# Shaping a nanobody against the putative mRNA interferase YoeB

The surface covered by this nanobody lay near the N terminus of its target, the putative mRNA interferase YoeB from Bacteroidota. It comprised a β-strand, the adjoining loop residues and two helical stretches, with hydrophobic side chains set among charged ones.

Target sequence: MYEVVLSKEAIEDYRELKHSHNAAFTKRIDRMLHQLEDTPTQGIGQPEPLKHQRSGYWSRRIDRPNRLVYRIDDETMTVRVESLIGHYED

Starting nanobody (VHH, 122 residues): QVQLVESGGGLVQAGGSLRLSCAASGSTSTLLTMGWYRQAPGKQRELVAVITLFGPTEYADSVEGRSTISSDNAKNTVYLQLSSLKPEDTAVYYCNAGVGLRPRLYSASNYWGQGTQVTVSS

This is the structural model for those sequences.
Amino acid sequence: MYEVVLSKEAIEDYRELKHSHNAAFTKRIDRMLHQLEDTPTQGIGQPEPLKHQRSGYWSRRIDRPNRLVYRIDDETMTVRVESLIGHYED
Amino acid sequence: QVQLVESGGGLVQAGGSLRLSCAASGSTSTLLTMGWYRQAPGKQRELVAVITLFGPTEYADSVEGRSTISSDNAKNTVYLQLSSLKPEDTAVYYCNAGVGLRPRLYSASNYWGQGTQVTVSS
Repeated sequence: MYEVVLSKEAIEDYRELKHSHNAAFTKRIDRMLHQLEDTPTQGIGQPEPLKHQRSGYWSRRIDRPNRLVYRIDDETMTVRVESLIGHYED
Repeated sequence: QVQLVESGGGLVQAGGSLRLSCAASGSTSTLLTMGWYRQAPGKQRELVAVITLFGPTEYADSVEGRSTISSDNAKNTVYLQLSSLKPEDTAVYYCNAGVGLRPRLYSASNYWGQGTQVTVSS
């Protein structure tokens, strides 16, 4: 089971999204984060590895403008969530 | 590094109230959980209350309805208000903070205070 941690930016993003959206939206994000503890490459939001200058990162779709961007460290069994707001167009 | 300093413990009569404080300093911006545990002599350390970025605040059944956890972000301080105190509440109360999504009693990523004694006399 992975320990899931959030960067300072990811925490600020989460607080912003929680403030600006309803409880159901926040509950979906909470489910995504908890899935990372067990299955960091499977679950809701269509997990996919990122390419090019984001190689080594993963993304899950929160909604149209927002992505959960994270990095999986199997050596320490840690998932590091880097941001929730915004997305990469490729 | 995060340092946690508790205060507000002491001797109180049954039925009384105490307010415990835990001031956090250092690299606090990535903390996801803060809360209180307690340990009575000869017993295991147990959760009392936790406040998290995710989900509602949680309380142990033994203190639900008699306790309130709150935070003051400007002071990086978490409070535990205990009321209607019973002799069974006598314990060392420890502040805890963590960077993980869930509160974890025995995680290396947790920070602990030194503890503050609460003694409830009959």

In the starting design, the binder's CDR1 placed Thr30 against target Lys8, and Leu32 against target Leu6 and Ile11. In CDR2, Leu53 and Phe54 met target Tyr14, with Phe54 also reaching Leu6 and Leu33. CDR3 engaged the target's strand at Glu3 and Val4 and its helix at Leu33, His34 and Glu37.

All structures and outcomes here were computed rather than measured, each effect coming from a comparison of predicted interfaces. Every step made one edit to the incumbent, the best design up to that point.

## Step 1: p.Leu53Phe

Predicted affinity rose with p.Leu53Phe in CDR2, and the variant became the incumbent. Leucine had rested against target Tyr14 alone, whereas phenylalanine also reached Ile11 and Arg15. These residues share one face of a helix, and the broad aromatic ring probably covered that face more fully.

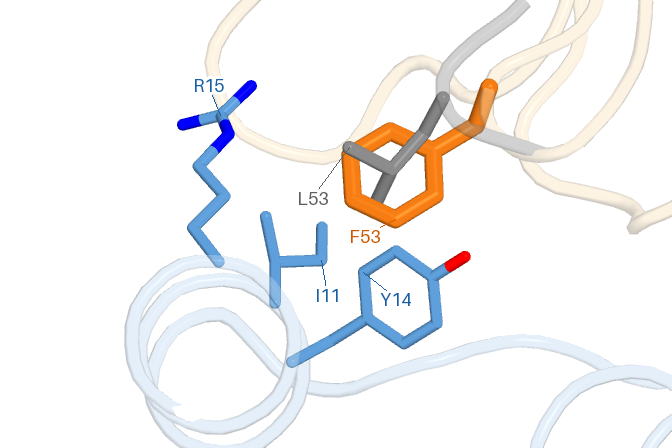
The p.Leu53Phe edit, with the old side chain in gray, the new one in orange, and target Ile11, Tyr14 and Arg15 in blue. Throughout, dashed lines are the polar contacts of just the one model drawn; the text follows the consensus of the predictions, so the two can differ.

## Step 2: p.Arg104Phe

The CDR3 edit p.Arg104Phe was computed to be unfavorable and was dropped. Arginine had lain against target Glu3 and hydrogen-bonded to the backbone of Tyr2. Phenylalanine kept only the Glu3 contact. The likely cost was the missing hydrogen bond, perhaps along with the loss of a positive charge near an acidic side chain.

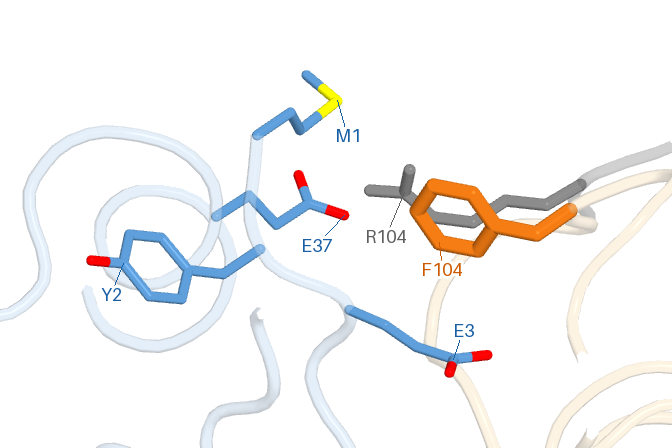
The p.Arg104Phe edit beside target Met1, Tyr2, Glu3 and Glu37.

## Step 3: p.Leu32Met

With p.Leu32Met in CDR1, predicted affinity fell sharply, so leucine stayed. In the incumbent it had packed against target Ile11. The variant could not be placed reliably on the target, leaving no new contacts to interpret. Methionine is also hydrophobic, which suggests that the site depended on leucine's particular shape.

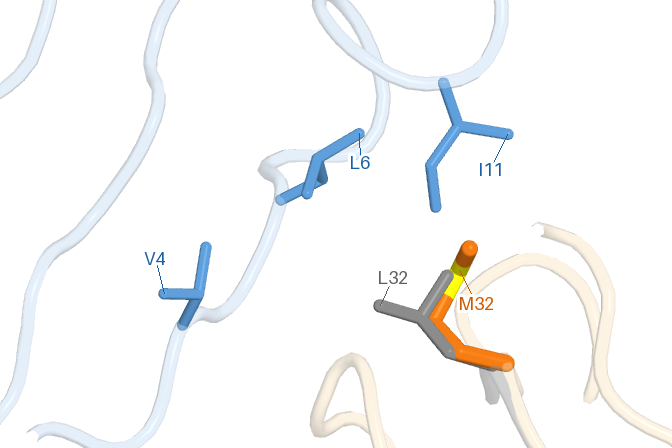
The p.Leu32Met edit with target Val4, Leu6 and Ile11.

## Step 4: p.Leu32Tyr

The p.Leu32Tyr variant came out far behind in the prediction and was discarded. Again, no trustworthy arrangement of the complex emerged. A large ring tipped with a hydroxyl may have fitted poorly where leucine met target Ile11, although there were no reliable contacts to confirm this.

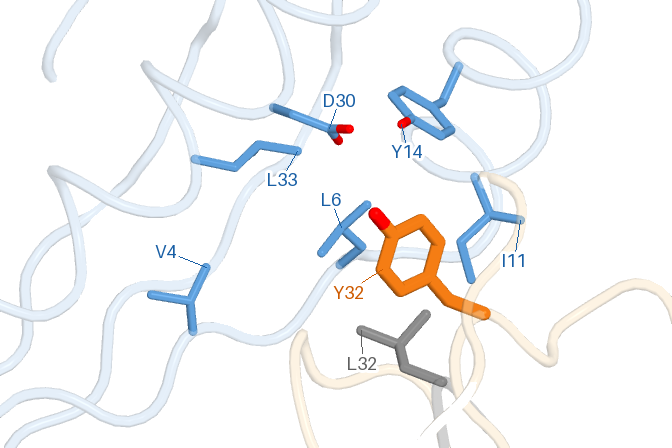
The p.Leu32Tyr edit among target Val4, Leu6, Ile11, Tyr14, Asp30 and Leu33.

## Step 5: p.Gly100Leu

In CDR3, p.Gly100Leu was expected to hurt binding badly, and the incumbent stood. Glycine had only grazed the target's strand at Glu3, Val4 and Val5. Leucine packed against Glu3, but binder Arg104 lost its packing on that residue and binder Ser109 lost its hydrogen bond to it. Adding a bulky side chain apparently disturbed how the rest of the loop met the strand.

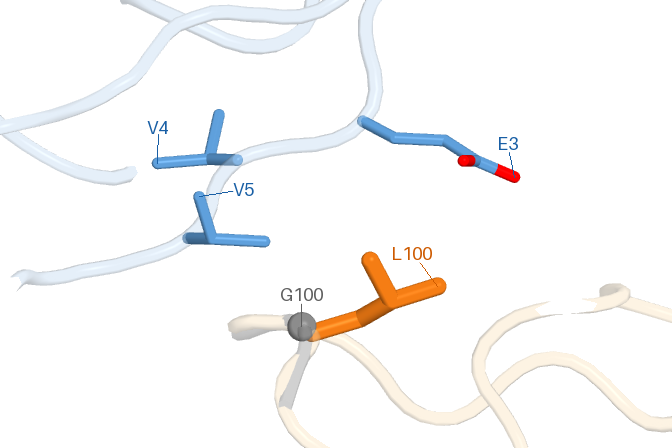
The p.Gly100Leu edit alongside target Glu3, Val4 and Val5.

## Step 6: p.Thr30Met

The CDR1 edit p.Thr30Met gave what was expected to be a weaker binder and was not kept. Threonine had sat against target Lys8, while methionine made only glancing contact with Leu6 and Ile11. The short, branched threonine probably settled against this surface better than a long, flexible chain could.

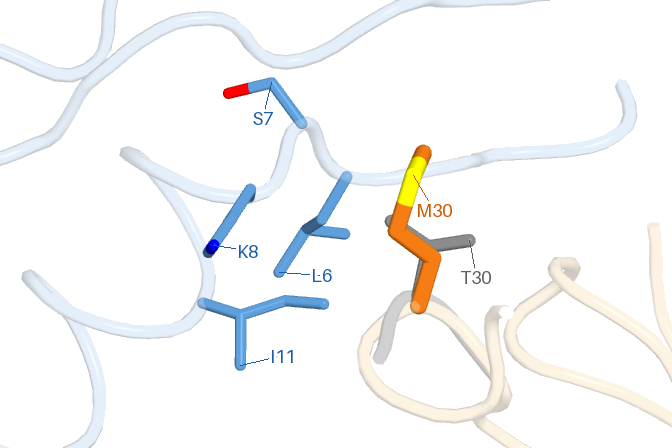
The p.Thr30Met edit near target Leu6, Ser7, Lys8 and Ile11.

## Step 7: p.Ser29Pro

Predicted affinity fell steeply with p.Ser29Pro in CDR1, and serine was retained. It had only brushed target Lys8 and Ile11, and the variant yielded no dependable binding geometry, so contacts did not explain the loss. Proline restricts the backbone and removes its amide hydrogen, which may have distorted the loop.

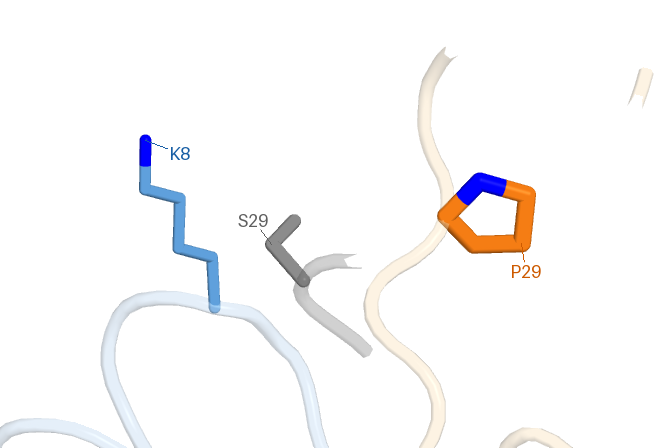
The p.Ser29Pro variant laid onto the earlier design's pose, with target Lys8.

## Step 8: p.Ser107Ala

The CDR3 edit p.Ser107Ala left predicted affinity essentially unchanged, and the incumbent remained. Serine's hydroxyl had hydrogen-bonded to target Glu3, which alanine scarcely reached. That bond seemed to contribute little, as often happens when water can replace a polar partner at a protein surface.

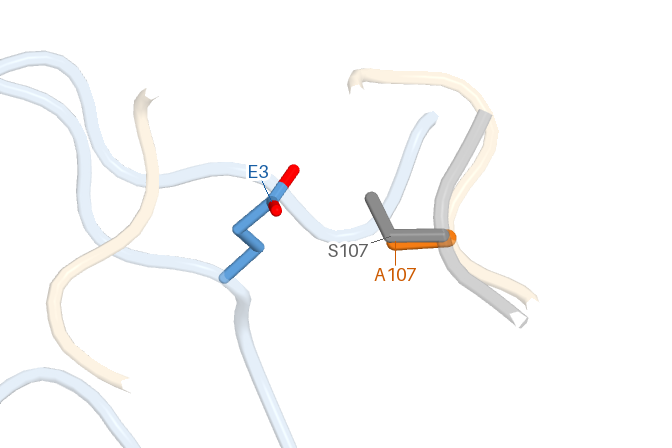
The p.Ser107Ala edit next to target Glu3.

## Step 9: p.Leu101Phe

The variant carrying p.Leu101Phe in CDR3 came out behind in the prediction and was set aside. Leucine had formed a backbone-to-backbone hydrogen bond with target Val4 and packed against Val4, Leu33 and His34. Phenylalanine preserved all of this and added Glu37, so the contacts alone did not account for the decline. The rigid ring may have been an awkward fit between strand and helix.

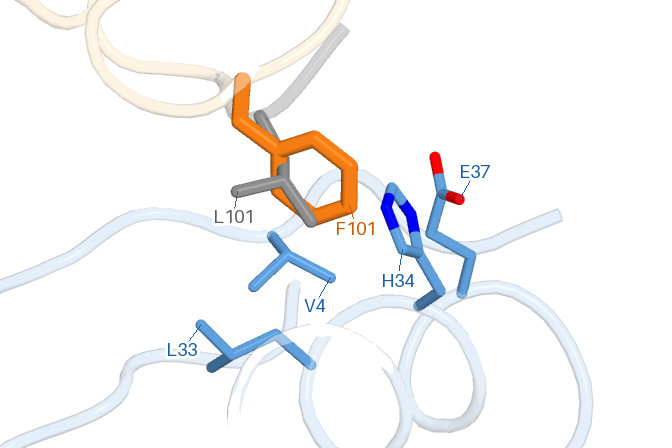
The p.Leu101Phe edit with target Val4, Leu33, His34 and Glu37.

## Step 10: p.Leu101Ile

At the same position, p.Leu101Ile was computed to be favorable and was carried forward. Isoleucine kept the backbone bond to target Val4 and the packing on Val4, Leu33 and His34, and it added Glu37. Elsewhere, binder Phe53 lost its contact with target Ile11.

Phenylalanine at position 101 had touched the same residues, so reaching Glu37 could not by itself explain the gain. Isoleucine's compact, β-branched shape may have fitted better, and such residues also favor the extended backbone used in strand pairing.

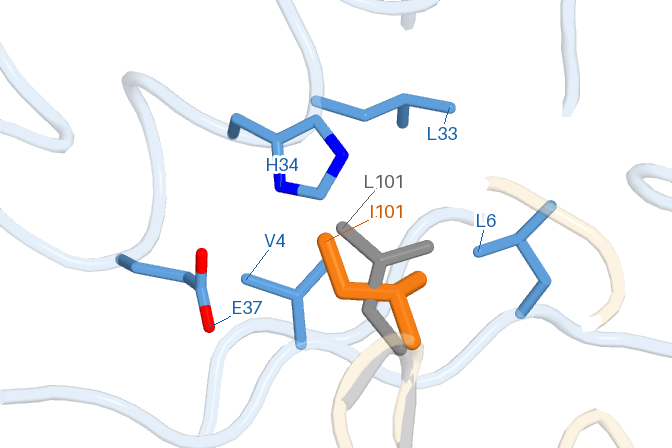
The p.Leu101Ile edit with target Val4, Leu6, Leu33, His34 and Glu37.

## Step 11: p.Thr30Phe

Back in CDR1, p.Thr30Phe was expected to hurt and was not adopted. In this incumbent, threonine packed against target Lys8 and Ile11. Phenylalanine skimmed Leu6, Ser7, Lys8 and Ile11 without settling on any of them. A wider spread of light contacts appeared to be a poor exchange for a small residue's close fit.

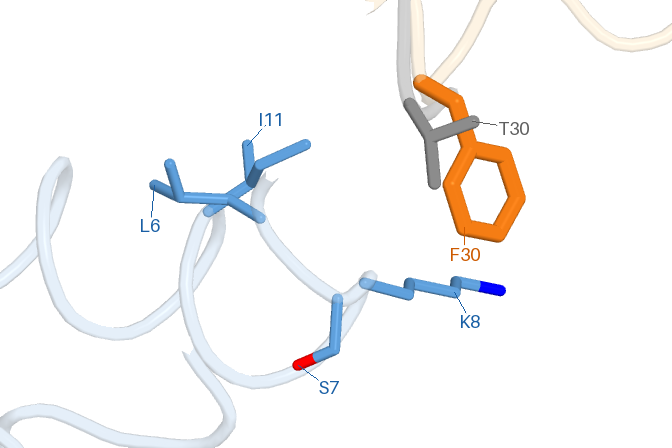
The p.Thr30Phe edit beside target Leu6, Ser7, Lys8 and Ile11.

## Step 12: p.Ser29Tyr

Predicted affinity fell with p.Ser29Tyr, leaving the incumbent in place. Where serine had made faint contact with target Lys8 and Ile11, tyrosine packed against Lys8, and binder Phe53 regained target Ile11. However, binder Thr30 lost its own hold on Lys8. The ring may have won its contact by displacing a better-placed neighbor.

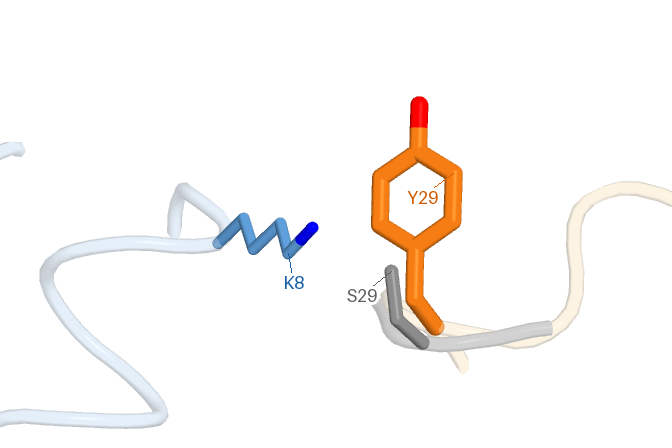
The p.Ser29Tyr edit near target Lys8.

## Step 13: p.Gly100His

The CDR3 edit p.Gly100His was computed to be strongly unfavorable, and glycine stayed. Glycine had lain lightly along target Glu3, Val4 and Val5, but the variant's position on the target was too uncertain to assign contacts. As with leucine, crowding between loop and strand was a plausible cause.

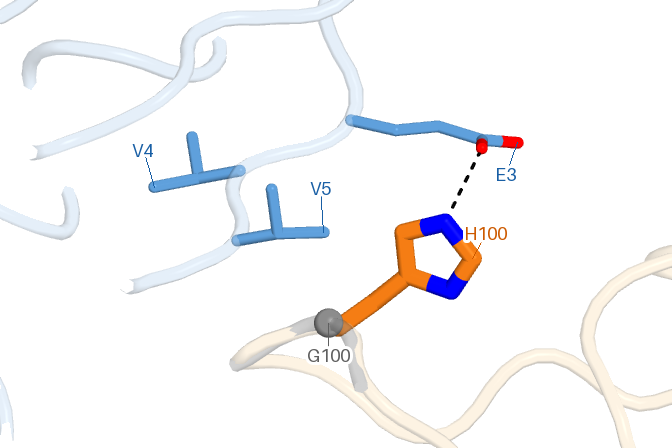
The p.Gly100His edit alongside target Glu3, Val4 and Val5.

## Step 14: p.Gly100Tyr

With p.Gly100Tyr, the nanobody was expected to be a much weaker binder, and the edit was dropped. Tyrosine turned glycine's slight contacts with target Glu3, Val4 and Val5 into full packing, while binder Ser109 lost its hydrogen bond to Glu3. Aliphatic, polar and aromatic replacements had now all fared badly. This suggested that the loop needed glycine's small size or its backbone freedom.

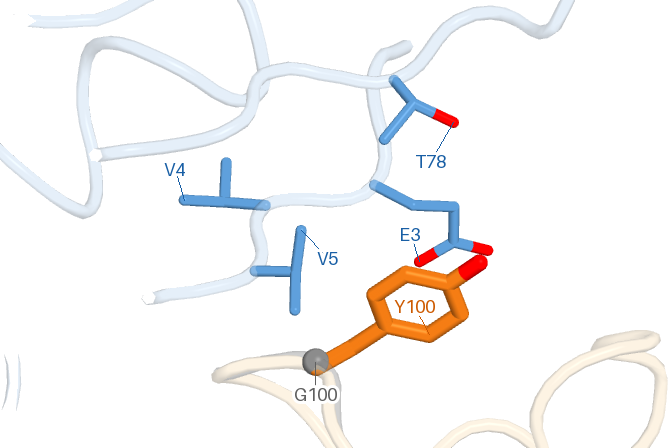
The p.Gly100Tyr edit with target Glu3, Val4, Val5 and Thr78.

## Step 15: p.Thr30Gln

The CDR1 variant p.Thr30Gln came out behind in the prediction, so threonine was kept. Glutamine maintained the packing on target Lys8 and Ile11 and added a hydrogen bond to the backbone of Leu6. These contacts did not explain the result. Ordering a longer side chain and stripping water from its amide may have cost more than the bond returned.

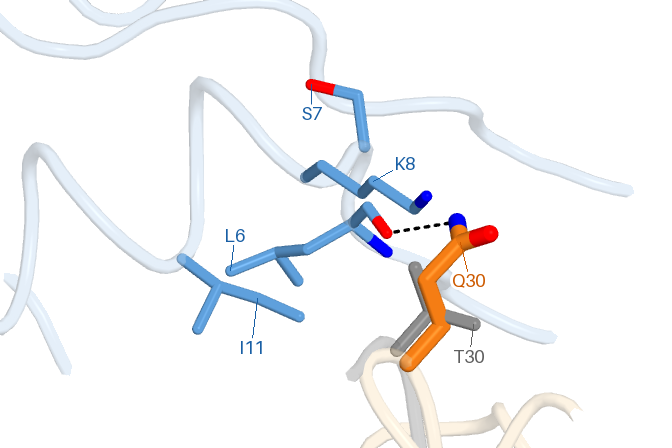
The p.Thr30Gln edit near target Leu6, Ser7, Lys8 and Ile11.

## Step 16: p.Phe53Leu

Restoring the original CDR2 residue through p.Phe53Leu was computed to be unfavorable, and phenylalanine remained. The ring had covered target Tyr14 and Arg15, whereas leucine reached only Tyr14. This agreed with step 1 and suggested that the ring was useful even when it did not pack against target Ile11.

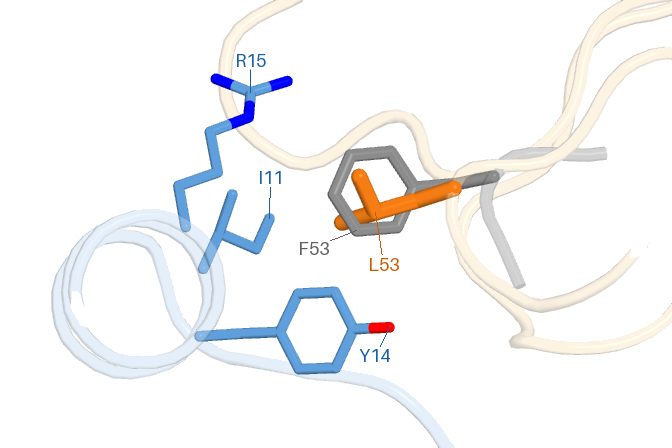
The p.Phe53Leu edit with target Ile11, Tyr14 and Arg15.

## Step 17: p.Leu32Ile

Predicted affinity fell a long way with p.Leu32Ile in CDR1, and the incumbent was unchanged. Leucine had contacted target Leu6 and Ile11, but isoleucine kept only Ile11. The binder's CDR2 contacts shifted too: Phe53 exchanged target Arg15 for Leu6, while Phe54 left Leu6 for target Asp30 and His34. Merely moving the side chain's branch point thus seemed to rearrange the surrounding packing. The same substitution had been favorable at binder position 101, so its value depended on the site.

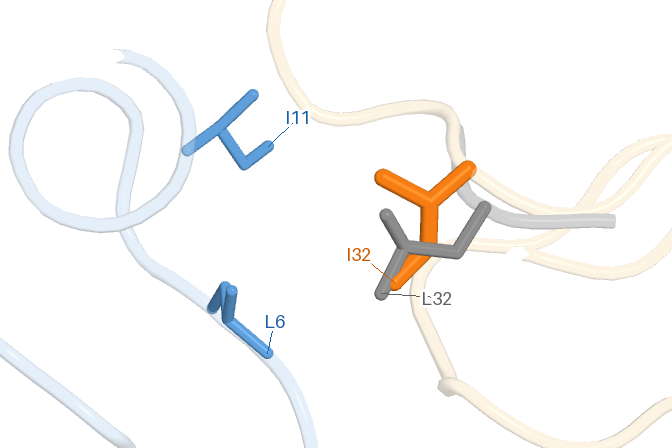
The p.Leu32Ile edit beside target Leu6 and Ile11.

## Step 18: p.Ser109Gly

In CDR3, p.Ser109Gly came out about level in the prediction and was not carried forward. Serine's hydrogen bond to target Glu3 disappeared, and glycine made no consistent contact, while binder Phe53 regained target Ile11. Either the bond was worth little or the new packing offset it. Its loss alone was therefore unlikely to explain the large penalties at binder position 100.

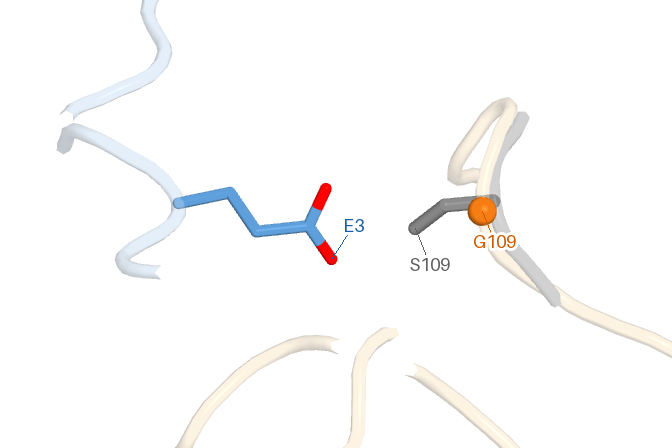
The p.Ser109Gly edit next to target Glu3.

## Step 19: p.Phe54Leu

The CDR2 edit p.Phe54Leu was expected to give a stronger binder, and the variant became the incumbent. Phenylalanine had packed against target Leu6, Tyr14 and Leu33. Leucine kept Tyr14 and Leu33 and traded Leu6 for His34, while binder Phe53 recovered target Ile11. The smaller hydrophobic side chain may have let the adjacent ring settle more fully against the helix.

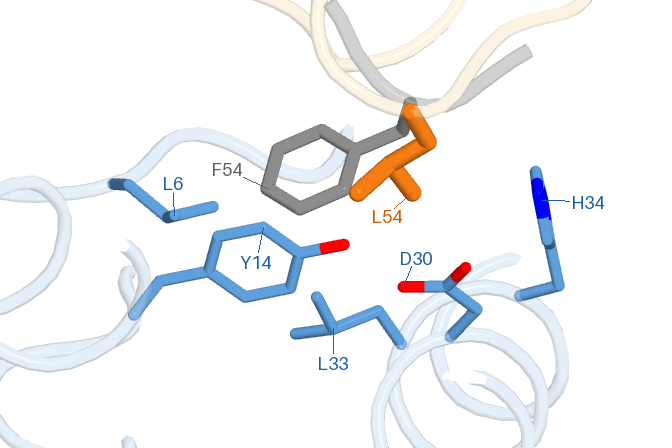
The p.Phe54Leu edit among target Leu6, Tyr14, Asp30, Leu33 and His34.

## The resulting design

The best design overall combined p.Leu53Phe, p.Phe54Leu and p.Leu101Ile. It came out far ahead of the starting nanobody in the prediction, and its interface was modelled with confidence.

Final sequence: QVQLVESGGGLVQAGGSLRLSCAASGSTSTLLTMGWYRQAPGKQRELVAVITFLGPTEYADSVEGRSTISSDNAKNTVYLQLSSLKPEDTAVYYCNAGVGIRPRLYSASNYWGQGTQVTVSS

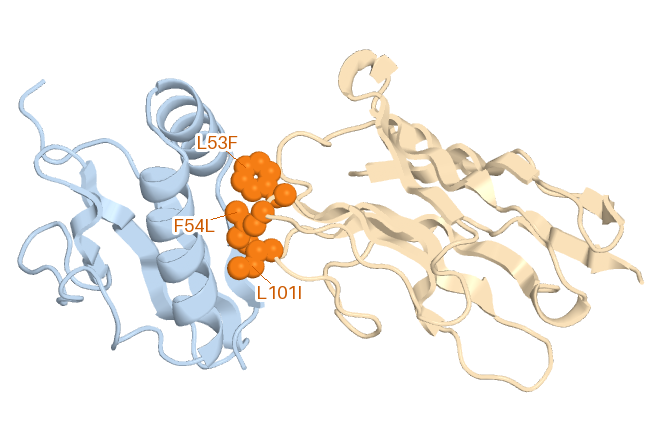
The whole final complex, with the target in pale blue, the binder in pale orange and the side chains that differ from the start as orange spheres.

## What this target wants from a binder

The predictions favored a closely fitted hydrophobic center. In CDR2, this meant an aromatic Phe53 across target Leu6, Ile11, Tyr14 and Arg15, beside a smaller Leu54 on target Tyr14, Leu33 and His34. In CDR3, they preferred β-branched Ile101, which paired with the backbone of target Val4 and packed between strand and helix. In CDR1, they favored Leu32 on target Leu6 and Ile11, with compact Thr30 on target Lys8 and Ile11.

Polar contacts surrounded this center. Binder Arg104, bonded to the backbone of target Tyr2, was preferred over phenylalanine. Binder Ser107 and Ser109 hydrogen-bonded to target Glu3, although each could be replaced singly with little predicted effect. Binder Arg102 formed a salt bridge with target Glu37 and binder Val99 rested on target Val5, but neither was tested.

The predictions weighed most heavily against replacing the binder's Leu32, putting bulk at Gly100 or introducing proline at position 29. They also disfavored larger residues at position 30, tyrosine at 29 and phenylalanine at 101. On this surface, they favored side chains of the right shape over those that merely touched more of the target.